# Antibody side chains against ribosomal protein bS20

The site on bS20, a small ribosomal subunit protein from the Terrabacteria group, is a helical surface where lysines and arginines lie among aliphatic side chains and the occasional acid. An antibody Fv that covers it has to make up for the water those charges lose while also fitting the nonpolar surface between them. All structures and binding effects here are computed predictions, not measurements.

Target sequence: MANIKSQKKRALTNLKRQNAKAGQKSELKTAIKKVLLAVEAKDVEAATAAYNTANKCLDKAVVSHIKNNNYAARQKSRLAKAVNSIQK

Starting Fv: VH: QVQLQQSGPRLVRPSQTLSLTCAISGDSVTNSDVDWSWIRQSPSRGLEWLGRTTYEGRWYNEYAVSVKSRITVNPDTSRNQFTLQLNSVTPEDTALYYCAREDERGSDGVFDYWGQGTLVTVSS VL: QSALTQPASVSGSPGQSITISCTGTSSDDGGYYLFTWYQQHPDKAPKVLLYYASNRASGVSSRFSGSKSGNTASLTISGLQAEDQADYHCSSLDVDILVVFGGGTKLTVL

Numbering is sequential along each chain. H: and L: mark the binder's heavy and light chains, and unprefixed residues belong to the target. Each trial applies swaps to the baseline, the best design so far.

## Trial 1: L:Y33→M / L:N55→T

L:Y33 in CDR-L1 only grazes E40, and L:N55 in CDR-L2 only grazes K42. Predicted affinity increases greatly, and the pair enters the baseline. L:M33 lies against K33, L36 and L37, and L:T55 hydrogen-bonds to K42. E40 gains a backbone hydrogen bond with L:F35 and a contact with L:A53. Flexible, nonpolar methionine plausibly suits the leucine patch, though neither swap is tested alone.

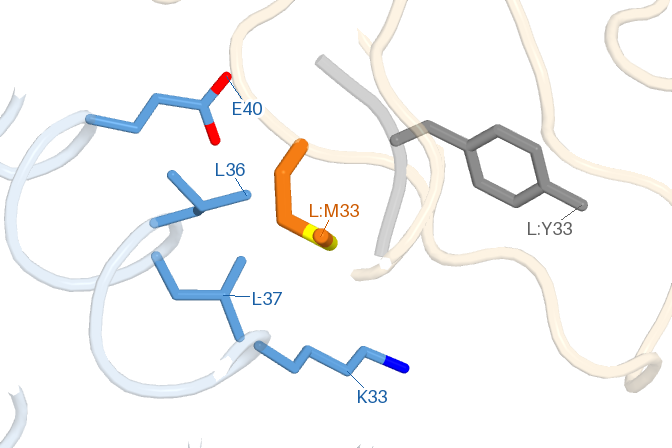
L:Y33→M beside K33, L36, L37 and E40, with the old side chain gray, the new one orange and target residues blue. Dashes in these pictures mark polar contacts in a single prediction; some don't hold up in repeat predictions, and the text doesn't count them.

## Trial 2: L:D29→Y / L:F35→Y / L:A53→N / L:I97→L

L:D29 in CDR-L1 forms a salt bridge with K29, L:F35 and L:A53 hold E40, and L:I97 in CDR-L3 rests on Q75 and R78. The set is predicted to be strongly deleterious and is dropped. No reliable complex emerges. Losing a charge pair or crowding E40 could contribute.

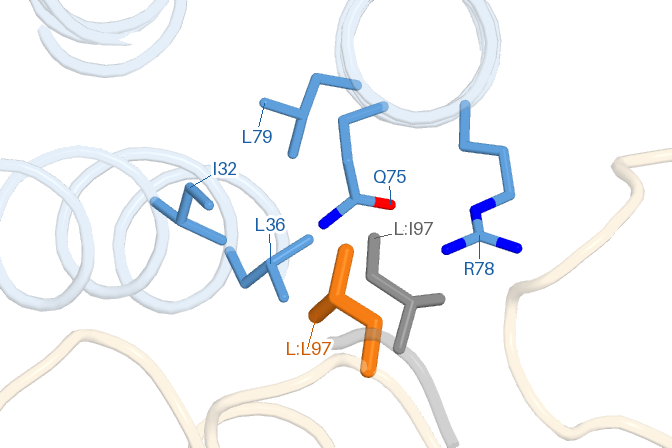
L:I97→L, overlaid on the baseline pose near L36, Q75, R78 and L79.

## Trial 3: H:T54→W

H:T54 in CDR-H2 sits against R74 and hydrogen-bonds to it. With tryptophan, predicted affinity decreases, so threonine stays. The indole contacts R74 and R78, but the hydrogen bond disappears, as do the salt bridges from H:D35 and H:E56 to R74. The added packing apparently cannot repay the damage to this polar network.

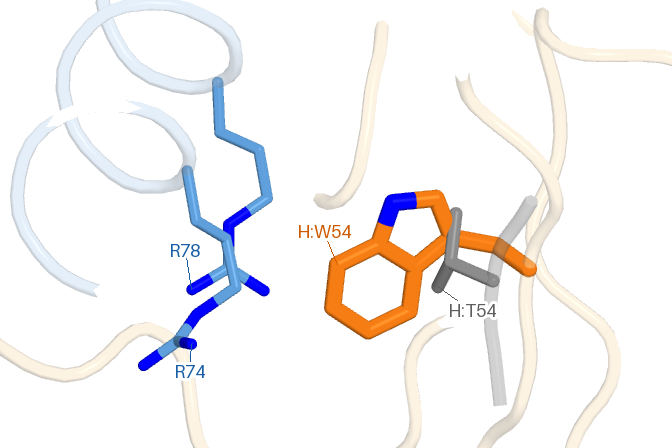
H:T54→W beside R74 and R78.

## Trial 4: L:I97→E

An acid replaces the isoleucine lying against Q75 and R78. The swap is predicted to be deleterious and is not kept. L:E97 forms a salt bridge with R78 but leaves Q75, and neighboring L:D96 loses its hydrogen bond to Y71. A carboxylate may be costly so near the nonpolar L36 and L79, even with a charged partner.

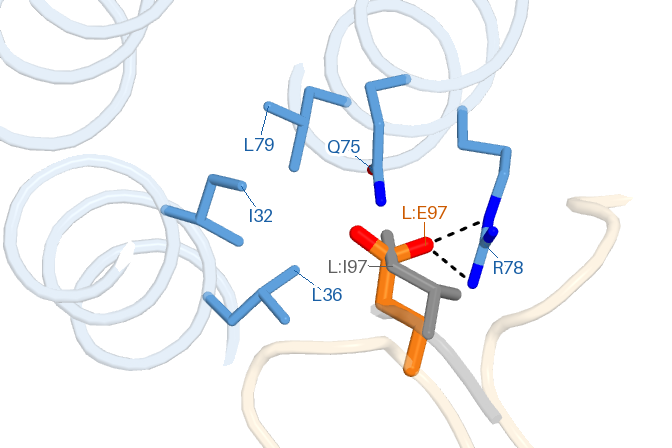
L:I97→E among I32, L36, Q75, R78 and L79.

## Trial 5: H:R105→Y / L:Y52→W

H:R105 in CDR-H3 touches S85, while L:Y52 in CDR-L2 contacts V39 and I86 and hydrogen-bonds to S85. Predicted affinity decreases sharply, and the baseline stands. The variant cannot be placed with confidence. Tryptophan lacks tyrosine's hydroxyl, which may matter, but its effect cannot be separated from the heavy-chain swap.

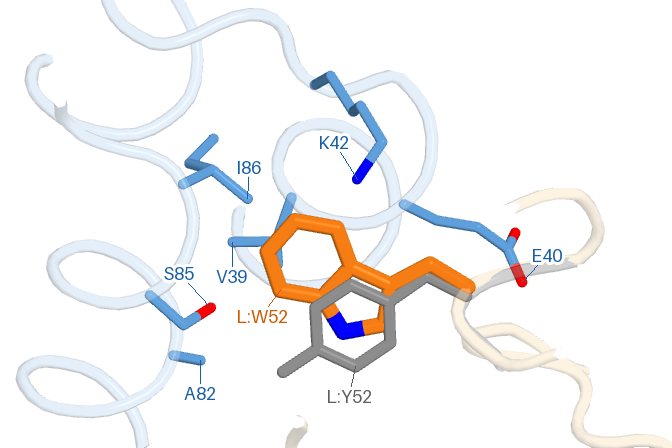
L:Y52→W, overlaid on the baseline pose near V39, E40, S85 and I86.

## Trial 6: H:R105→Q / L:I97→T

The arginine touching S85 and the isoleucine touching Q75 and R78 both become smaller, uncharged polar residues. Together the swaps are predicted to be strongly deleterious, and neither is retained. Without a dependable bound structure, the cause stays open.

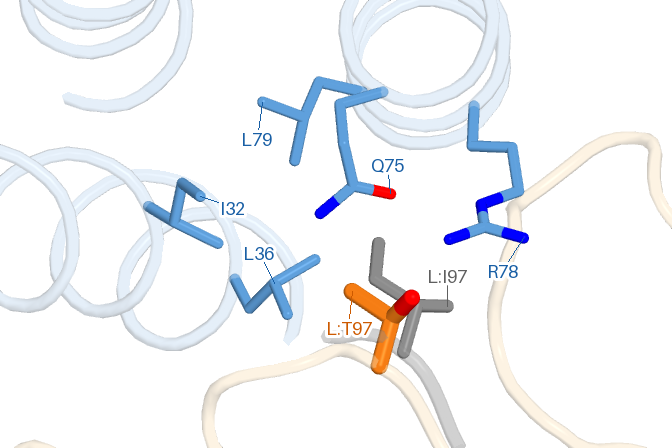
L:I97→T, overlaid on the baseline pose near L36, Q75 and R78.

## Trial 7: H:R58→K / H:R105→Y / L:M33→V / L:I97→G

H:R58 in CDR-H2 brushes N70, and H:R105 touches S85. L:M33 covers K33, L36 and L37, and L:I97 meets Q75 and R78. Predicted affinity decreases greatly, leaving the baseline unchanged. No convincing binding mode appears. Valine may be too short for the leucine patch, but any of the swaps could be responsible.

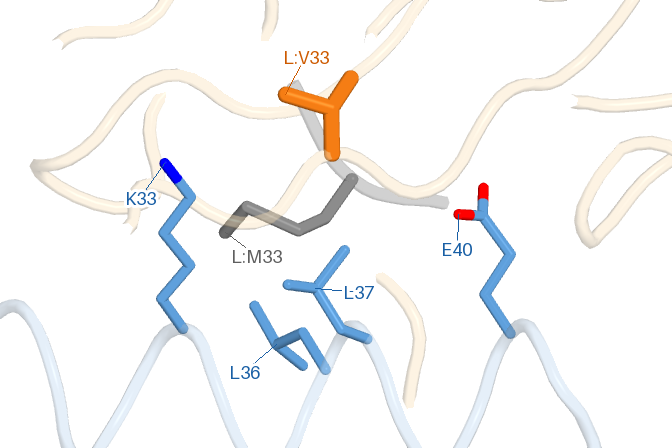
L:M33→V, overlaid on the baseline pose near K33, L36 and L37.

## Trial 8: H:R105→Y

The arginine against S85 now changes alone. This is predicted to be strongly deleterious, and arginine stays. There is no reliable complex to inspect, though a rigid ring may fit this loop poorly. The swap could by itself account for trials 5 and 7, so those say little about their other swaps.

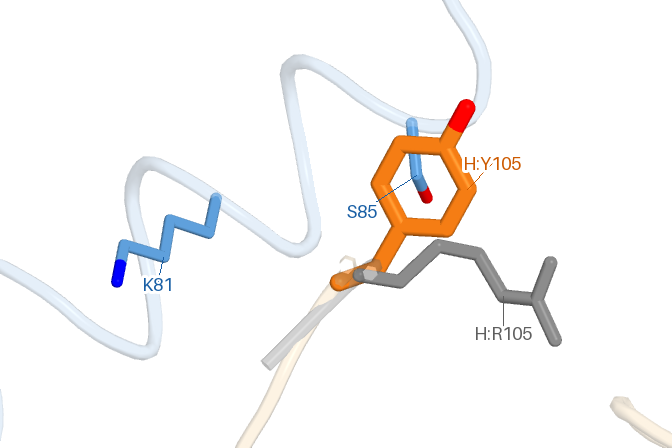
H:R105→Y, overlaid on the baseline pose near K81 and S85.

## Trial 9: H:G106→E / L:L34→W / L:Y52→F / L:T55→L

H:G106 in CDR-H3 skims K81, and L:L34 in CDR-L1 holds E40 through packing and a backbone hydrogen bond. L:Y52 and L:T55 hydrogen-bond to S85 and K42, respectively. Predicted affinity decreases steeply, and the set is discarded. The bound arrangement is uncertain. Removing both hydroxyls, or adding bulk beside E40, might be to blame.

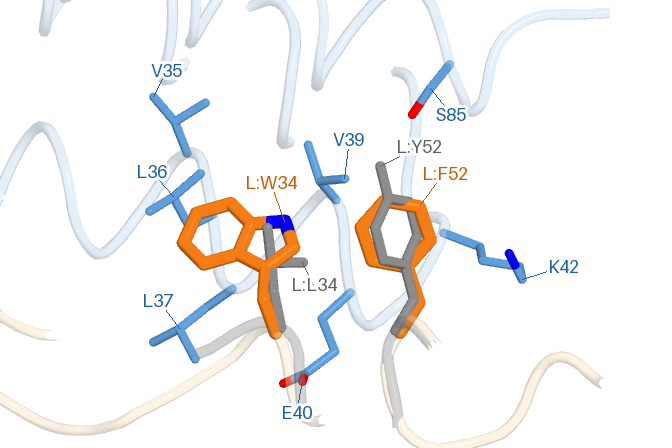
L:Y52→F / L:L34→W, overlaid on the baseline pose near L36, V39, E40 and S85.

## Trial 10: L:I97→G

This swap removes the side chain resting on Q75 and R78. It is predicted to be beneficial and joins the baseline. L:G97 hardly reaches R78, L:Y52 gains contact with E40, and L:D29 stops packing against K29. These contacts do not readily explain the gain. Perhaps the branched isoleucine fits awkwardly and glycine lets the loop relax.

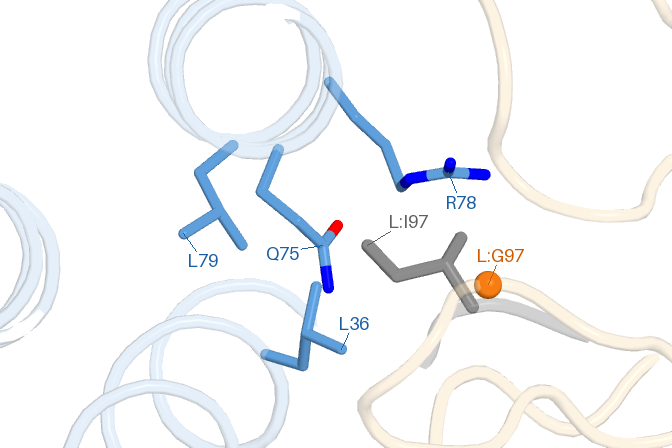
L:I97→G beside L36, Q75, R78 and L79.

## Trial 11: H:E102→L / H:V110→T

Neither CDR-H3 residue has a lasting contact with the target. The pair is predicted to be neutral and is not carried forward. The new residues also stay out of contact. Elsewhere, H:E104 gains salt bridges with R74 and K81, while H:E62 loses its bridge to R78 and H:S107 its hydrogen bond to R74. Such indirect gains and losses may cancel.

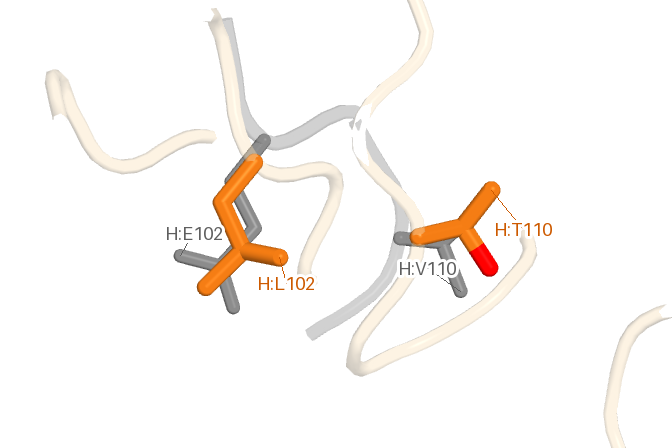
H:E102→L / H:V110→T, with no target residue near enough to draw.

## Trial 12: H:D108→F

H:D108, also in CDR-H3, makes no consistent target contact. With phenylalanine, predicted affinity decreases greatly, and the baseline holds. No trustworthy complex is obtained, and the aspartate's contacts offer no explanation.

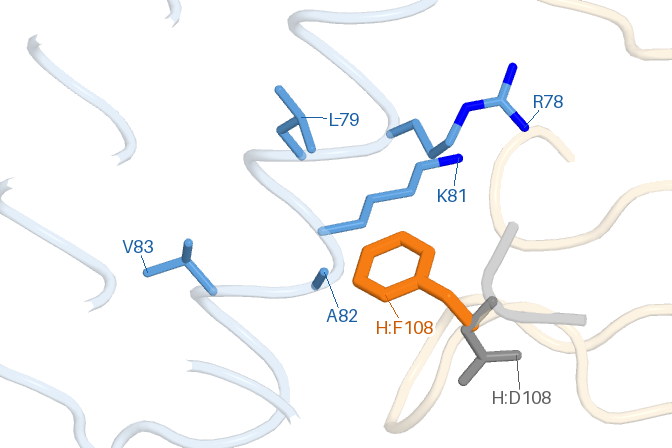
H:D108→F, overlaid on the baseline pose near R78, K81 and A82.

## Trial 13: H:E56→D / H:R58→Q / H:D108→F / L:G97→F

H:E56 in CDR-H2 forms salt bridges with R74 and K81 and hydrogen-bonds to S77. H:R58 grazes N70, L:G97 grazes R78, and H:D108 has no regular target partner. The combination is predicted to be beneficial and becomes the baseline.

H:D56 keeps the glutamate's interactions, and H:Q58 hydrogen-bonds to N70. H:F108 lies on R78, K81 and A82, while L:F97 nestles against L36, Q75, R78 and L79. H:E104 gains bridges to R74 and K81 as H:E62 loses its bridge to R74. Since H:D108→F alone is predicted to be deleterious, its effect evidently depends on its companions. The rings may support each other around R78, but no single swap can take the credit.

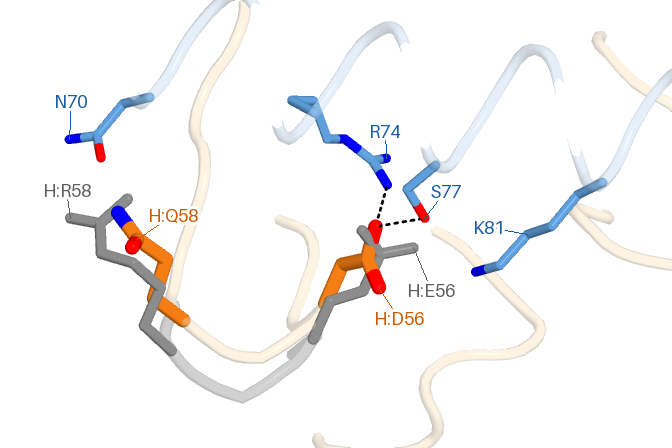
H:E56→D / H:R58→Q beside N70, R74, S77 and K81.

## Trial 14: L:D29→Y

In this baseline, L:D29 only brushes K29 and K33. Tyrosine is predicted to be neutral, so aspartate remains. The ring settles against K29, probably exchanging one marginal contact for another.

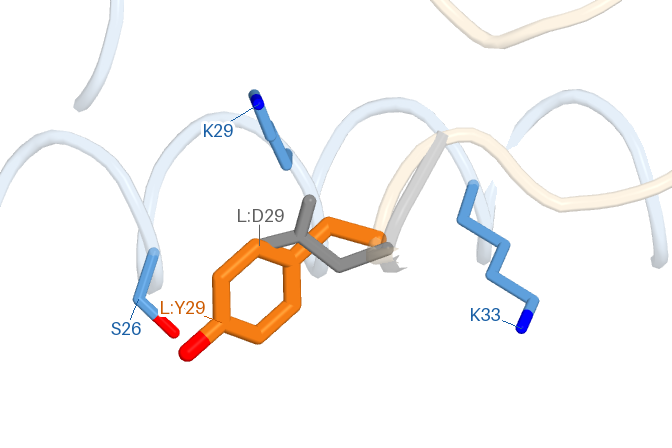
L:D29→Y beside S26, K29 and K33.

## Trial 15: H:D56→E / H:R105→S / L:M33→Y / L:F97→G

H:D56 engages R74, S77 and K81, and H:R105 lightly touches K81 and S85. L:M33 and L:F97 both cover L36 and the surface around it. Predicted affinity decreases sharply, and the swaps are dropped. No bound pose is well defined. Lost nonpolar packing and the loss of H:R105 are both plausible causes.

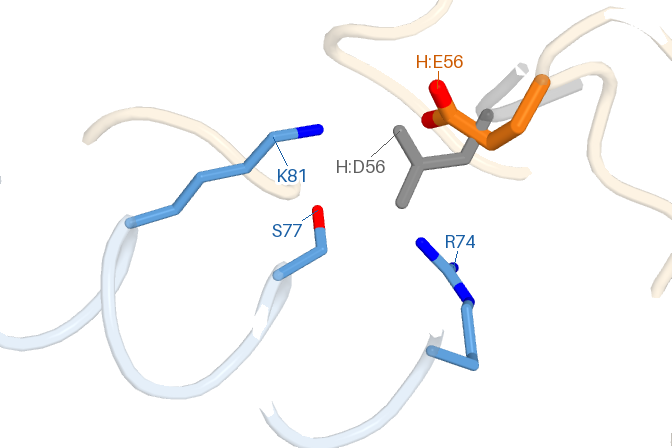
H:D56→E, overlaid on the baseline pose near R74, S77 and K81.

## Trial 16: L:G30→E / L:T55→Y

L:G30 in CDR-L1 has no persistent contact, while L:T55 touches and hydrogen-bonds to K42. Predicted affinity is essentially unchanged, and the baseline stays. L:E30 forms a salt bridge with K29, and L:Y55 contacts K42 without the hydrogen bond. The gain may offset the loss, or both may be minor.

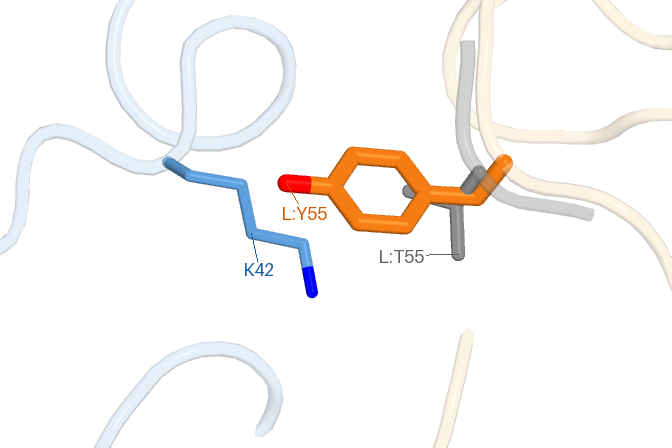
L:T55→Y beside K42.

## The resulting design and what the target wants

The best design comes from trial 13, with predicted affinity far above the start and a confidently modelled interface. It carries H:E56→D / H:R58→Q / H:D108→F / L:Y33→M / L:N55→T / L:I97→F.

Final Fv: VH: QVQLQQSGPRLVRPSQTLSLTCAISGDSVTNSDVDWSWIRQSPSRGLEWLGRTTYDGQWYNEYAVSVKSRITVNPDTSRNQFTLQLNSVTPEDTALYYCAREDERGSFGVFDYWGQGTLVTVSS VL: QSALTQPASVSGSPGQSITISCTGTSSDDGGYMLFTWYQQHPDKAPKVLLYYASTRASGVSSRFSGSKSGNTASLTISGLQAEDQADYHCSSLDVDFLVVFGGGTKLTVL

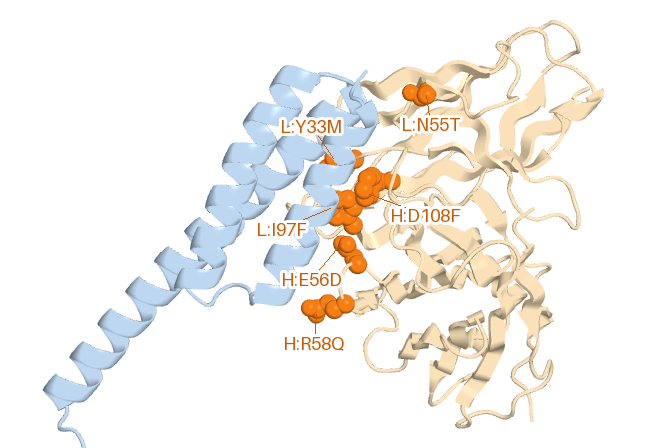
The final complex, with the target pale blue, the binder pale orange and side chains that differ from the start as orange spheres.

The predictions favor heavy-chain acids facing the basic helix: H:D35, H:D56 and H:E104 around R74, the latter two also reaching K81, and H:E62 at R78. Small, polar H:T54 fits within this network, and H:Q58 offers an amide to N70.

They also favor nonpolar cover for the leucines and the long stems of the basic side chains, supplied by L:M33, L:F97 and H:F108. The phenylalanines are supported only as part of a combination, and at L:97 even glycine outranks isoleucine. Around V39, E40 and K42, the preferred design uses backbone hydrogen bonds at L:L34 and L:F35, a positive charge at L:K68, and hydroxyl-bearing side chains at L:Y52 and L:T55.

The predictions argue against tryptophan at H:54, glutamate at L:97, tyrosine at H:105, and phenylalanine at H:108 on its own. Arginine is the safest choice at H:105, since every variant replacing it fares far worse, and extra contacts with K29 bring no clear predicted benefit.